# Mutations in a minibinder against a MarR family regulator

A methionine in a loop, offering a flexible hydrophobic side chain beside an arginine, is the most distinctive residue of this site. The target is a MarR family winged helix-turn-helix transcriptional regulator from Angelakisella massiliensis, and the binder was a helical minibinder of 91 residues. All structures were computed, and every effect on binding should be read as a prediction drawn from them, not a measurement.

Target sequence: MDTQALTKEMMGTFPLLFKLVFQPCGCDTPLPTTQMQALLLLSLQGPMNMTQLASRLMISKQQLTKIAEALVEKELIERVGHTANRRVIFLSLTAQGHHFLQHQLDQKAASLSAFLALLSEEEQKTILEAFQILQSTLKRMNTTTEF

Starting binder: MSEKERELLRRMPALFDLMFQVKIAFNRLADGEISKEEAKRRIKKQASDKIPEEIIDLAFEAVDKGPTEDTFFDFMRAAMESFLEEVKKRQ

Folding the sequences together gives this model.
């Protein structure tokens, strides 16, 4: 089997799937875009201080302060003190924040499910098995702890 | 797993981080909160040194075209292709 051809197909497919899953839909967006991006950054990269998160969002620290207050009020994030330096405050997802984000991703998955439903049951099984193999292979081959 | 495959896996997170930063910049551009020049400056400042300059140039081209969904998705496709070609050249 030609693994270069398989690799090219996989890498070319990822942007198309991203477009399908993450197309904007105004009808199911319960938070402003910047607030959603803050939650996504905290989910992907872990706790961040105010300066780090503002820089990543490309907004002022003053704008971030208002966003953080709104997210804390909704109980989606919390302020956490640094164990070595209590003056350093980090923003971190709460359990409710993780659940909220997962629920939003599940709603976005509807587009992917509709696309997959266009495939035959045999094709769906083949894709499922392929992703299961990839996941198990990556887990076995992880000789460094994180990506 | 070959050493080249390991290097690809080590660099992929940086590529995805760049794509996310371009998306954030596009949202700020669409809202009128930053200029194209400022977007490029922030993208370059935040990009990992693991990202080839050719991919940074693709991000700048995308910013110049404007903050549309189609432009962003075209950028992602081009960046993936460029990244894969860089891995092959190191064989």
């Amino acid at each position: 089997m030609d693994t270069q051809a398989l690799t090219k197909e996989m890498m070319g497919t990822f942007p198309l799937l991203f477009k399908l899953v993450f197309q904007p839909c105004g009808c199911d967006t319960p938070l402003p875009t910047t607030q959603m991006q803050a939650l996504l950054l905290l989910s992907l990269q872990g706790p961040m201080n105010m300066t780090q998160l503002a820089s990543r969002l490309m907004i002022s620290k003053q704008q971030l302060t208002k966003i953080a207050e709104a997210l804390v009020e909704k109980e989606l994030i919390e302020r956490v003190g640094h164990t070595a330096n209590r003056r350093v405050i980090f923003l971190s997802l709460t359990a409710q924040g993780h659940h909220f984000l997962q629920h939003q991703l599940d709603q976005k998955a509807a587009s992917l499910s509709a696309f997959l439903a266009l495939l035959s049951e045999e094709e769906q099984k083949t894709i499922l098995e392929a992703f299961q193999i990839l996941q198990s292979t990556l887990k076995r081959m992880n000789t460094t702890t994180e990506f | 797993m070959s050493e080249k495959e390991r290097e690809l896996l080590r660099r992929m997170p940086a590529l995805f981080d760049l794509m996310f930063q371009v998306k954030i910049a596009f949202n700020r551009l669409a809202d009128g909160e930053i200029s194209k020049e400022e977007a490029k400056r922030r993208i370059k400042k935040q990009a990992s040194d693991k990202i080839p300059e050719e991919i940074i140039d693709l991000a700048f081209e995308a910013v110049d075209k404007g903050p549309t969904e189609d432009t962003f998705f075209d950028f992602m496709r081009a960046a993936m292709e460029s990244f894969l070609e860089e891995v092959k050249k190191r064989q």

In the starting model, the binder's first two helices met the region around target Met58 and Arg56, while its fourth helix lay along target Met11, Phe14, Pro15 and Phe18. Each round mutated the current lead, the best design up to that point, and was compared with it. Residues below belong to the binder unless marked as the target's.

## Round 1: phenylalanine 16 to tyrosine, lysine 23 to glutamate, isoleucine 24 to arginine

These first-helix mutations ranked far worse, and the variant could not be placed reliably. Phe16 and Lys23 had only grazed the target, whereas Ile24 had rested against target Leu57 and Met58. A charge in that hydrophobic contact was a plausible cause, though it was not tested alone.

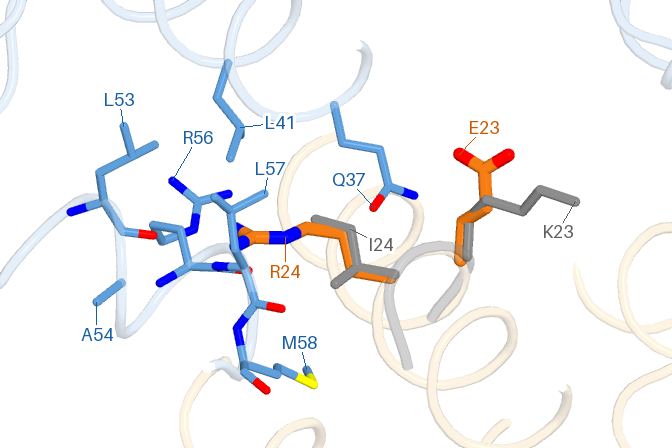
Arginine 24 and glutamate 23 laid onto the earlier pose near target Gln37, Leu57 and Met58, with old side chains gray, new ones orange and target residues blue. Only one of the repeated predictions is pictured each time, with dashes for its possible hydrogen bonds; the text follows the consensus of the predictions, so the two can differ.

## Round 2: phenylalanine 16 to tryptophan, isoleucine 24 to valine, aspartate 70 to proline

The combination was predicted to be strongly deleterious and yielded no dependable pose. Tryptophan added bulk near target Phe14, and valine shortened the side chain facing target Leu57 and Met58. Proline removed the charge that had paired with target Lys19 and may have distorted the fourth helix.

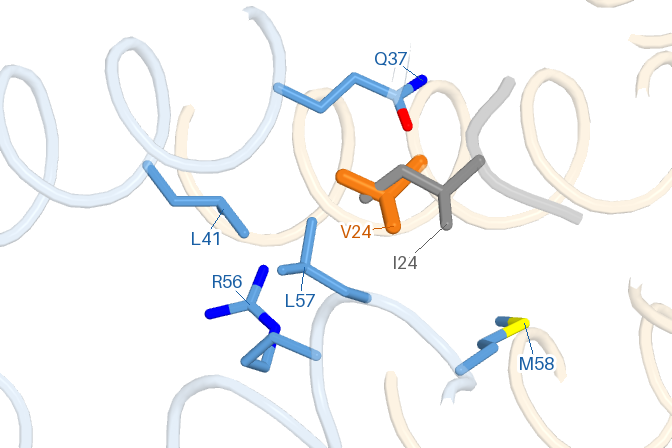
Valine 24 laid onto the earlier pose beside target Leu41, Leu57 and Met58.

## Round 3: aspartate 31 to glutamate, glutamine 46 to arginine

This pair also ranked far worse, leaving the pose uncertain. Asp31, in the first helix, had made no stable contact, while Gln46, in the second, had hydrogen-bonded to the backbone of target Ser55. These contacts did not explain so large a decline.

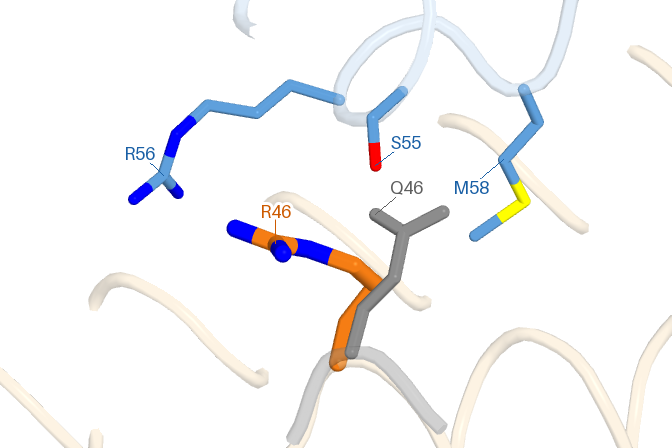
Glutamine 46 to arginine, with target Ser55, Arg56 and Met58.

## Round 4: phenylalanine 20 to asparagine, glutamate 33 to isoleucine

The variant was predicted to bind worse. Small, polar Asn20 lost the contact that the aromatic ring had made with target Leu41. In the loop, Ile33 settled against target Thr34, Ile59 and Gln63, but the pose shifted and Asp17 lost its salt bridge to target Arg56. The loop's gains apparently did not offset the first helix's losses.

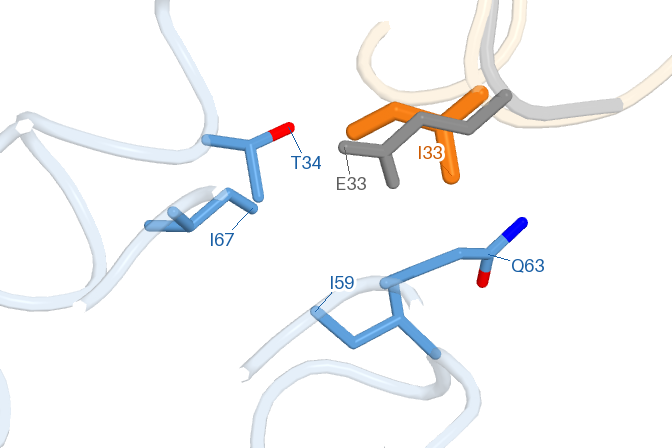
Glutamate 33 to isoleucine near target Thr34, Ile59 and Gln63, with the old binder laid onto the new pose.

## Round 5: glutamate 5 to aspartate, aspartate 31 to glutamate, glutamate 33 to tyrosine

Together these mutations were predicted to boost binding, and the variant became the current lead. Position 5, in the first helix, still made no stable contact. The longer Glu31 just reached target Thr34, and Tyr33 brushed target Gln63, as glutamate had. Such light contacts left the improvement unexplained.

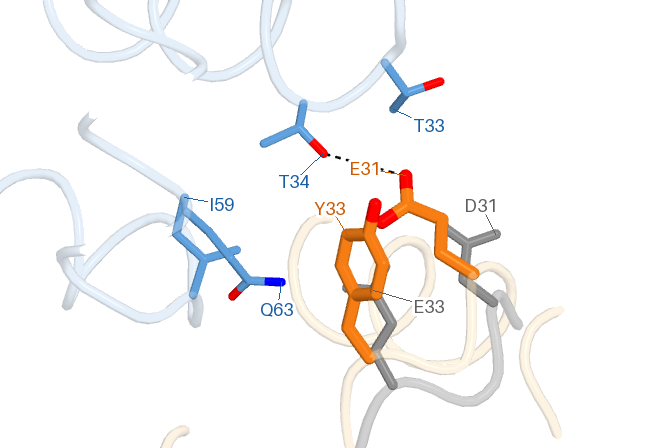
Tyrosine 33 and glutamate 31, with target Thr33, Thr34, Ile59 and Gln63.

## Round 6: isoleucine 24 to leucine, arginine 41 to glutamate, valine 87 to isoleucine

The result ranked worse than the current lead. Positions 41 and 87, in the second and fourth helices, stayed out of contact, while Leu24 kept target Met58 but lost target Leu57. Although Glu31 gained hydrogen bonds to the target backbone, Asp17 parted from target Gln45 and Arg56, and Phe20 from target Leu41. Side-chain shape at position 24 may therefore have mattered as well as hydrophobicity.

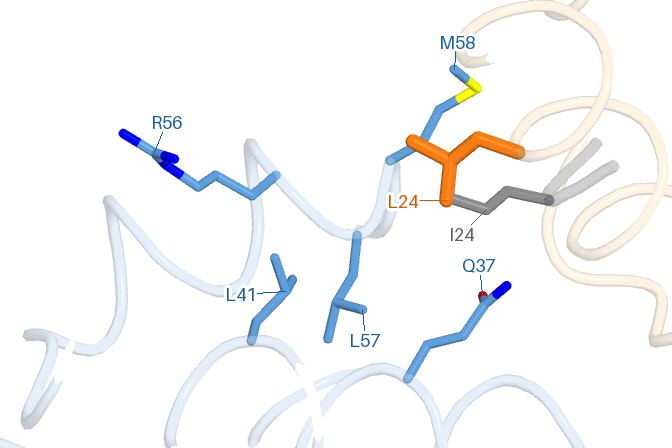
Isoleucine 24 to leucine, with target Leu41, Leu57 and Met58.

## Round 7: methionine 12 to alanine, glutamine 21 to glutamate, arginine 77 to lysine

These mutations were predicted to diminish binding sharply. In the first helix, Ala12 no longer reached target Met11. Glu21 formed a salt bridge with target Arg56, but Asp17 lost its own, along with its hydrogen bond to target Gln45, suggesting that the acids competed for the arginine. Lys77, in the fourth helix, lay against target Pro15.

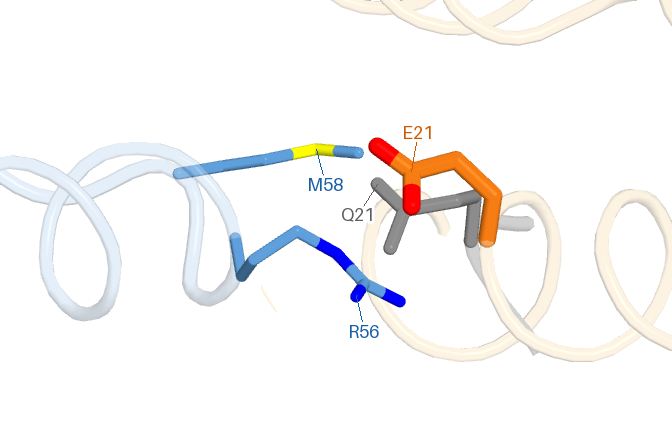
Glutamine 21 to glutamate, with target Arg56 and Met58.

## Round 8: proline 13 to aspartate, isoleucine 24 to tyrosine, arginine 42 to isoleucine

The set ranked far worse, and no trustworthy complex emerged. Pro13 had contacted target Phe147, a poor partner for an acid. Ile24 and the second helix's Arg42 had both met target Met58, so a bulky ring and a shorter, branched side chain may have upset the fit around it.

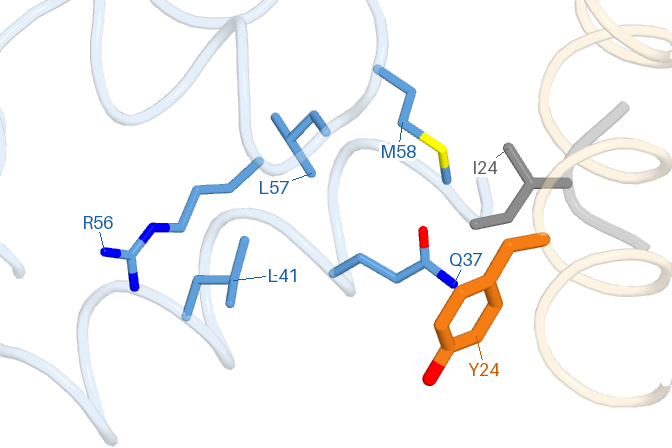
Isoleucine 24 to tyrosine, with target Gln37, Leu57 and Met58.

## Round 9: valine 87 to isoleucine, lysine 88 to glutamate

These mutations near the end of the fourth helix were predicted to be neutral, and the current lead was retained. Ile87, like valine, made no stable contact. Glu88 hydrogen-bonded to target Gln4, which lysine had only skimmed, while Phe73 traded target Phe18 for target Pro15 and Leu16. The peripheral hydrogen bond brought no net advantage.

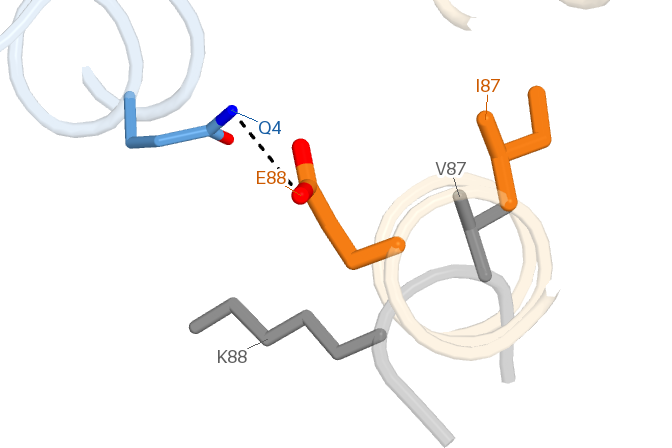
Glutamate 88 and isoleucine 87, with target Gln4.

## Round 10: arginine 42 to lysine, leucine 84 to isoleucine

The pair was predicted to be tolerated but did not displace the current lead. Lys42 preserved the contact with target Met58, probably because it too has a long aliphatic stem. In the fourth helix, Ile84 leaned on target Met11, whereas leucine had leaned on target Lys8.

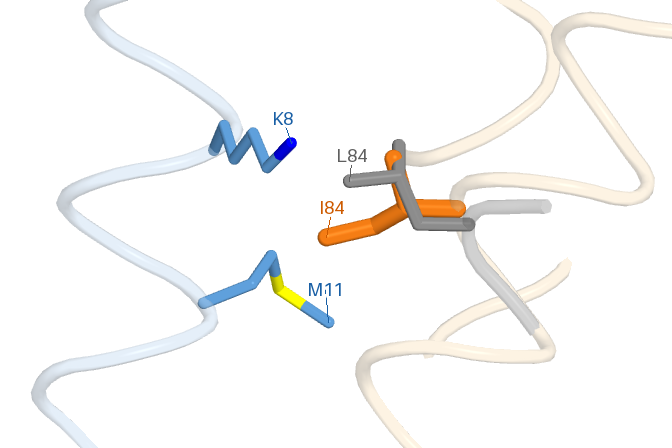
Leucine 84 to isoleucine, with target Lys8 and Met11.

## Round 11: methionine 12 to lysine, leucine 84 to aspartate

Predicted binding was far worse. Lys12 gave up the contact with target Met11, and Asp84 only grazed that methionine, forming no salt bridge with leucine's former partner, target Lys8. Charged groups seemed ill suited to this largely hydrophobic patch.

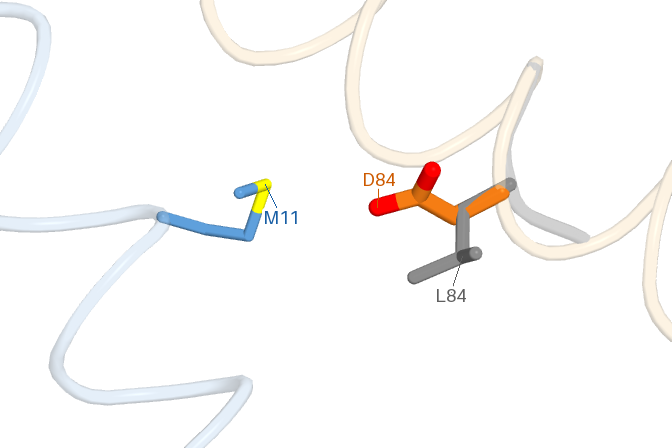
Leucine 84 to aspartate near target Met11, with the old binder laid onto the new pose.

## Round 12: proline 13 to valine, methionine 19 to phenylalanine, leucine 84 to valine

This variant ranked far worse. Val13 kept target Phe147, Val84 met target Met11, and Phe19 gave the first helix a new contact with target Phe14. However, the pose shifted, separating Asp17 from target Gln45 and Arg56, and Phe20 from target Leu41. The added hydrophobic contact evidently did not compensate.

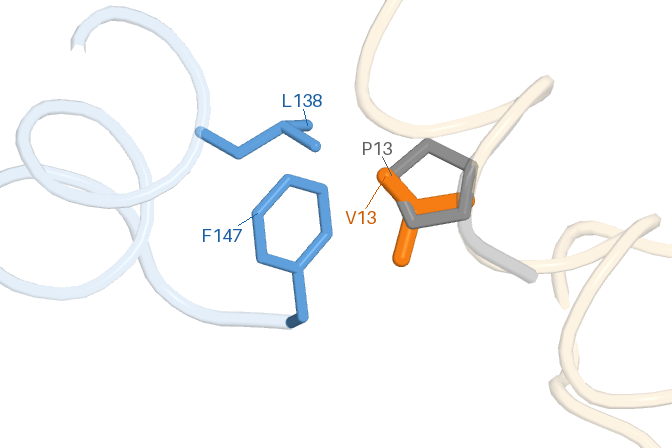
Proline 13 to valine near target Leu138 and Phe147, with the old binder laid onto the new pose.

## Round 13: alanine 14 to arginine, phenylalanine 16 to tyrosine, aspartate 70 to serine

The mutations were predicted to be damaging. Position 14, in the first helix, remained out of contact. Tyr16 only brushed target Phe14, against which phenylalanine had been seated, and uncharged Ser70 lost the salt bridge to target Lys19. Met76 also left target Pro15, so several losses may have contributed.

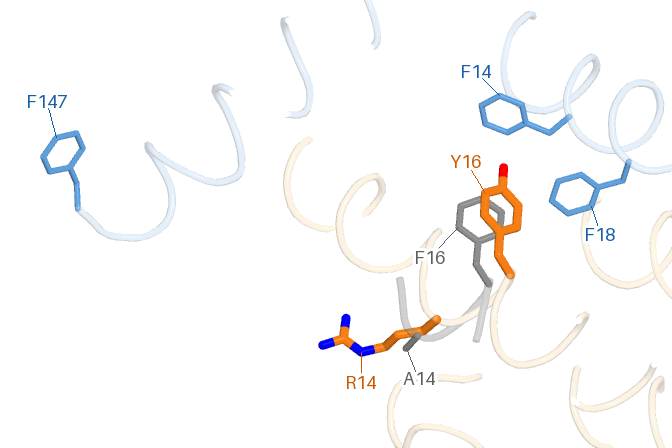
Tyrosine 16 and arginine 14, with target Phe14, Phe18 and Phe147.

## Round 14: proline 13 to alanine, arginine 77 to methionine, leucine 84 to isoleucine

The design was predicted to bind worse. Ala13 lost target Phe147, while Met77 lay against target Pro15 and Ile84 against target Lys8 and Met11. The pose moved, again breaking the contacts of Asp17 and Phe20. Since Ile84 had been tolerated earlier, the other mutations were likelier causes.

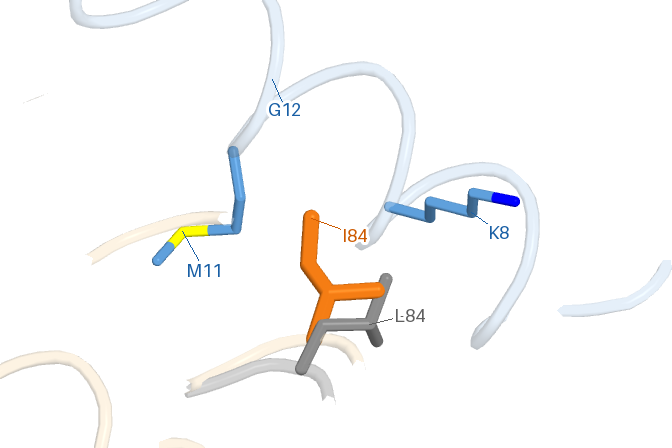
Leucine 84 to isoleucine near target Lys8 and Met11, with the old binder laid onto the new pose.

## Round 15: tyrosine 33 to leucine, lysine 50 to leucine

These loop mutations were predicted to be beneficial and were carried forward into the current lead. Leu33 lightly touched target Ile59 as well as target Gln63, and Leu50, like lysine, made no stable contact. Elsewhere, Gln21 gained hydrogen bonds to the side chain and backbone of target Arg56, Ile24 exchanged target Met58 for target Gln37, and Gln46 released target Ser55. The benefit may thus have been indirect.

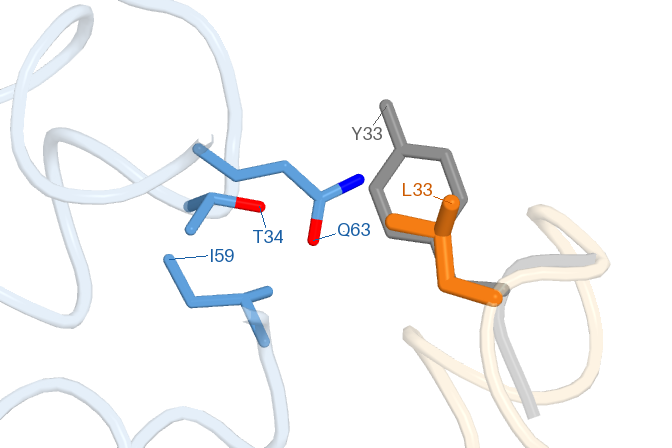
Tyrosine 33 to leucine, with target Thr34, Ile59 and Gln63.

## Round 16: phenylalanine 16 to tyrosine, phenylalanine 83 to tyrosine, glutamine 91 to arginine

The variant ranked worse. Tyr16 lost target Phe14, the fourth helix's Tyr83 lost a faint contact with target Met11, and terminal position 91 stayed out of contact. Met12, Phe72 and Met76 also lost hydrophobic partners, suggesting that the added hydroxyls suited this nonpolar surface poorly.

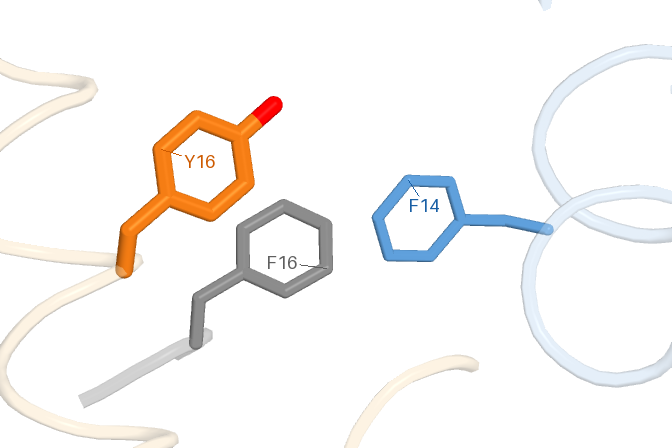
Phenylalanine 16 to tyrosine, with target Phe14.

## Round 17: leucine 33 to tyrosine, glutamine 46 to arginine

The predicted effect was neutral, so the current lead stood. Tyr33 skimmed target Met58, Ile59 and Gln63. Arg46 lay against target Arg56 despite their like charges, and Asp70 regained its salt bridge to target Lys19. Arginine was thus tolerated here, unlike the combination containing it in round 3.

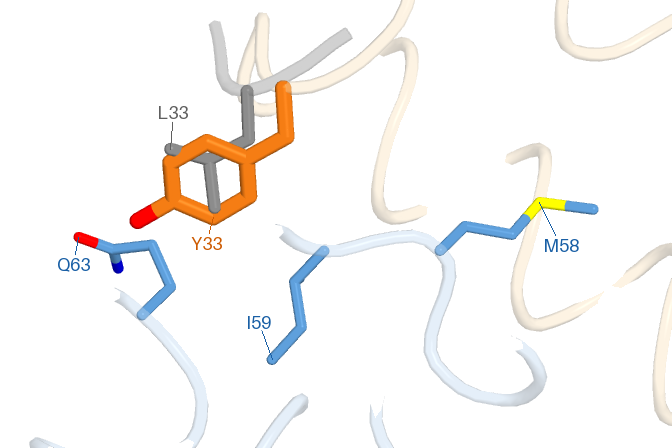
Leucine 33 to tyrosine, with target Met58, Ile59 and Gln63.

## Round 18: alanine 25 to glutamate, arginine 28 to tyrosine

These first-helix mutations were predicted to be severely damaging, and the binder could not be positioned with confidence. Ala25 had sat against target Met58, probably leaving little room for an acid. Arg28 had flanked the same methionine while hydrogen-bonding to target Thr34, Gln37 and the Leu57 backbone, a network that tyrosine was unlikely to reproduce.

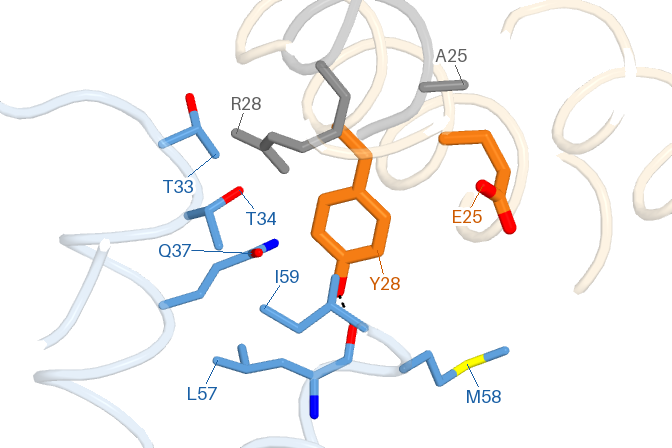
Tyrosine 28 and glutamate 25, with target Thr34, Gln37, Leu57 and Met58.

## The final design and the target's preferences

The best design, from round 15, ranked far better than the start and had a confidently modeled interface. It carried glutamate 5 to aspartate, aspartate 31 to glutamate, glutamate 33 to leucine and lysine 50 to leucine.

Final binder: MSEKDRELLRRMPALFDLMFQVKIAFNRLAEGLISKEEAKRRIKKQASDLIPEEIIDLAFEAVDKGPTEDTFFDFMRAAMESFLEEVKKRQ

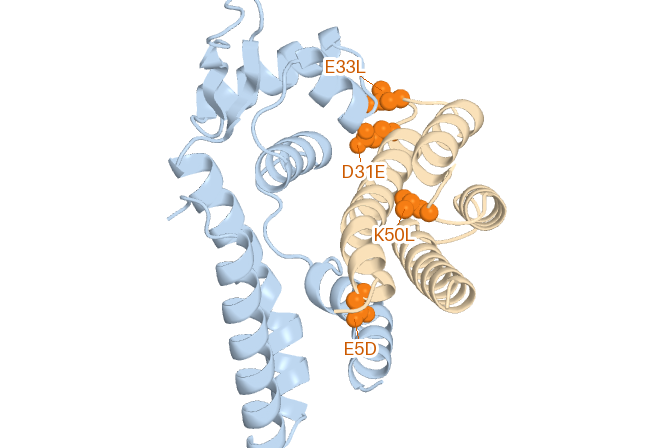
The final complex, with the target pale blue, the binder pale orange and side chains that differ from the start as orange spheres.

Because mutations came in groups, preferences at single positions remained inferences. The predictions favored enclosing target Met58 with small Ala25, hydrophobic Ile34 and Ile43, and the long stems of Arg28 and Arg42, with lysine tolerated at 42. Nearby, they favored Ile24 against target Leu57, Phe20 against target Leu41, and the hydrogen bonds of Arg28. Target Arg56 was best served by acidic Asp17 and neutral Gln21.

Along target Met11, Phe14, Pro15 and Phe18, the predictions favored nonpolar side chains: Met12, Phe16, Phe72, Phe73, Met76, Met80 and leucine or isoleucine at 84. They disfavored combinations that put charges or hydroxyls on this patch, replaced Pro13 or Ile24, or pulled Asp17 away from target Arg56. Both improvements came from altering residues with little or no target contact while leaving the main interface residues unchanged.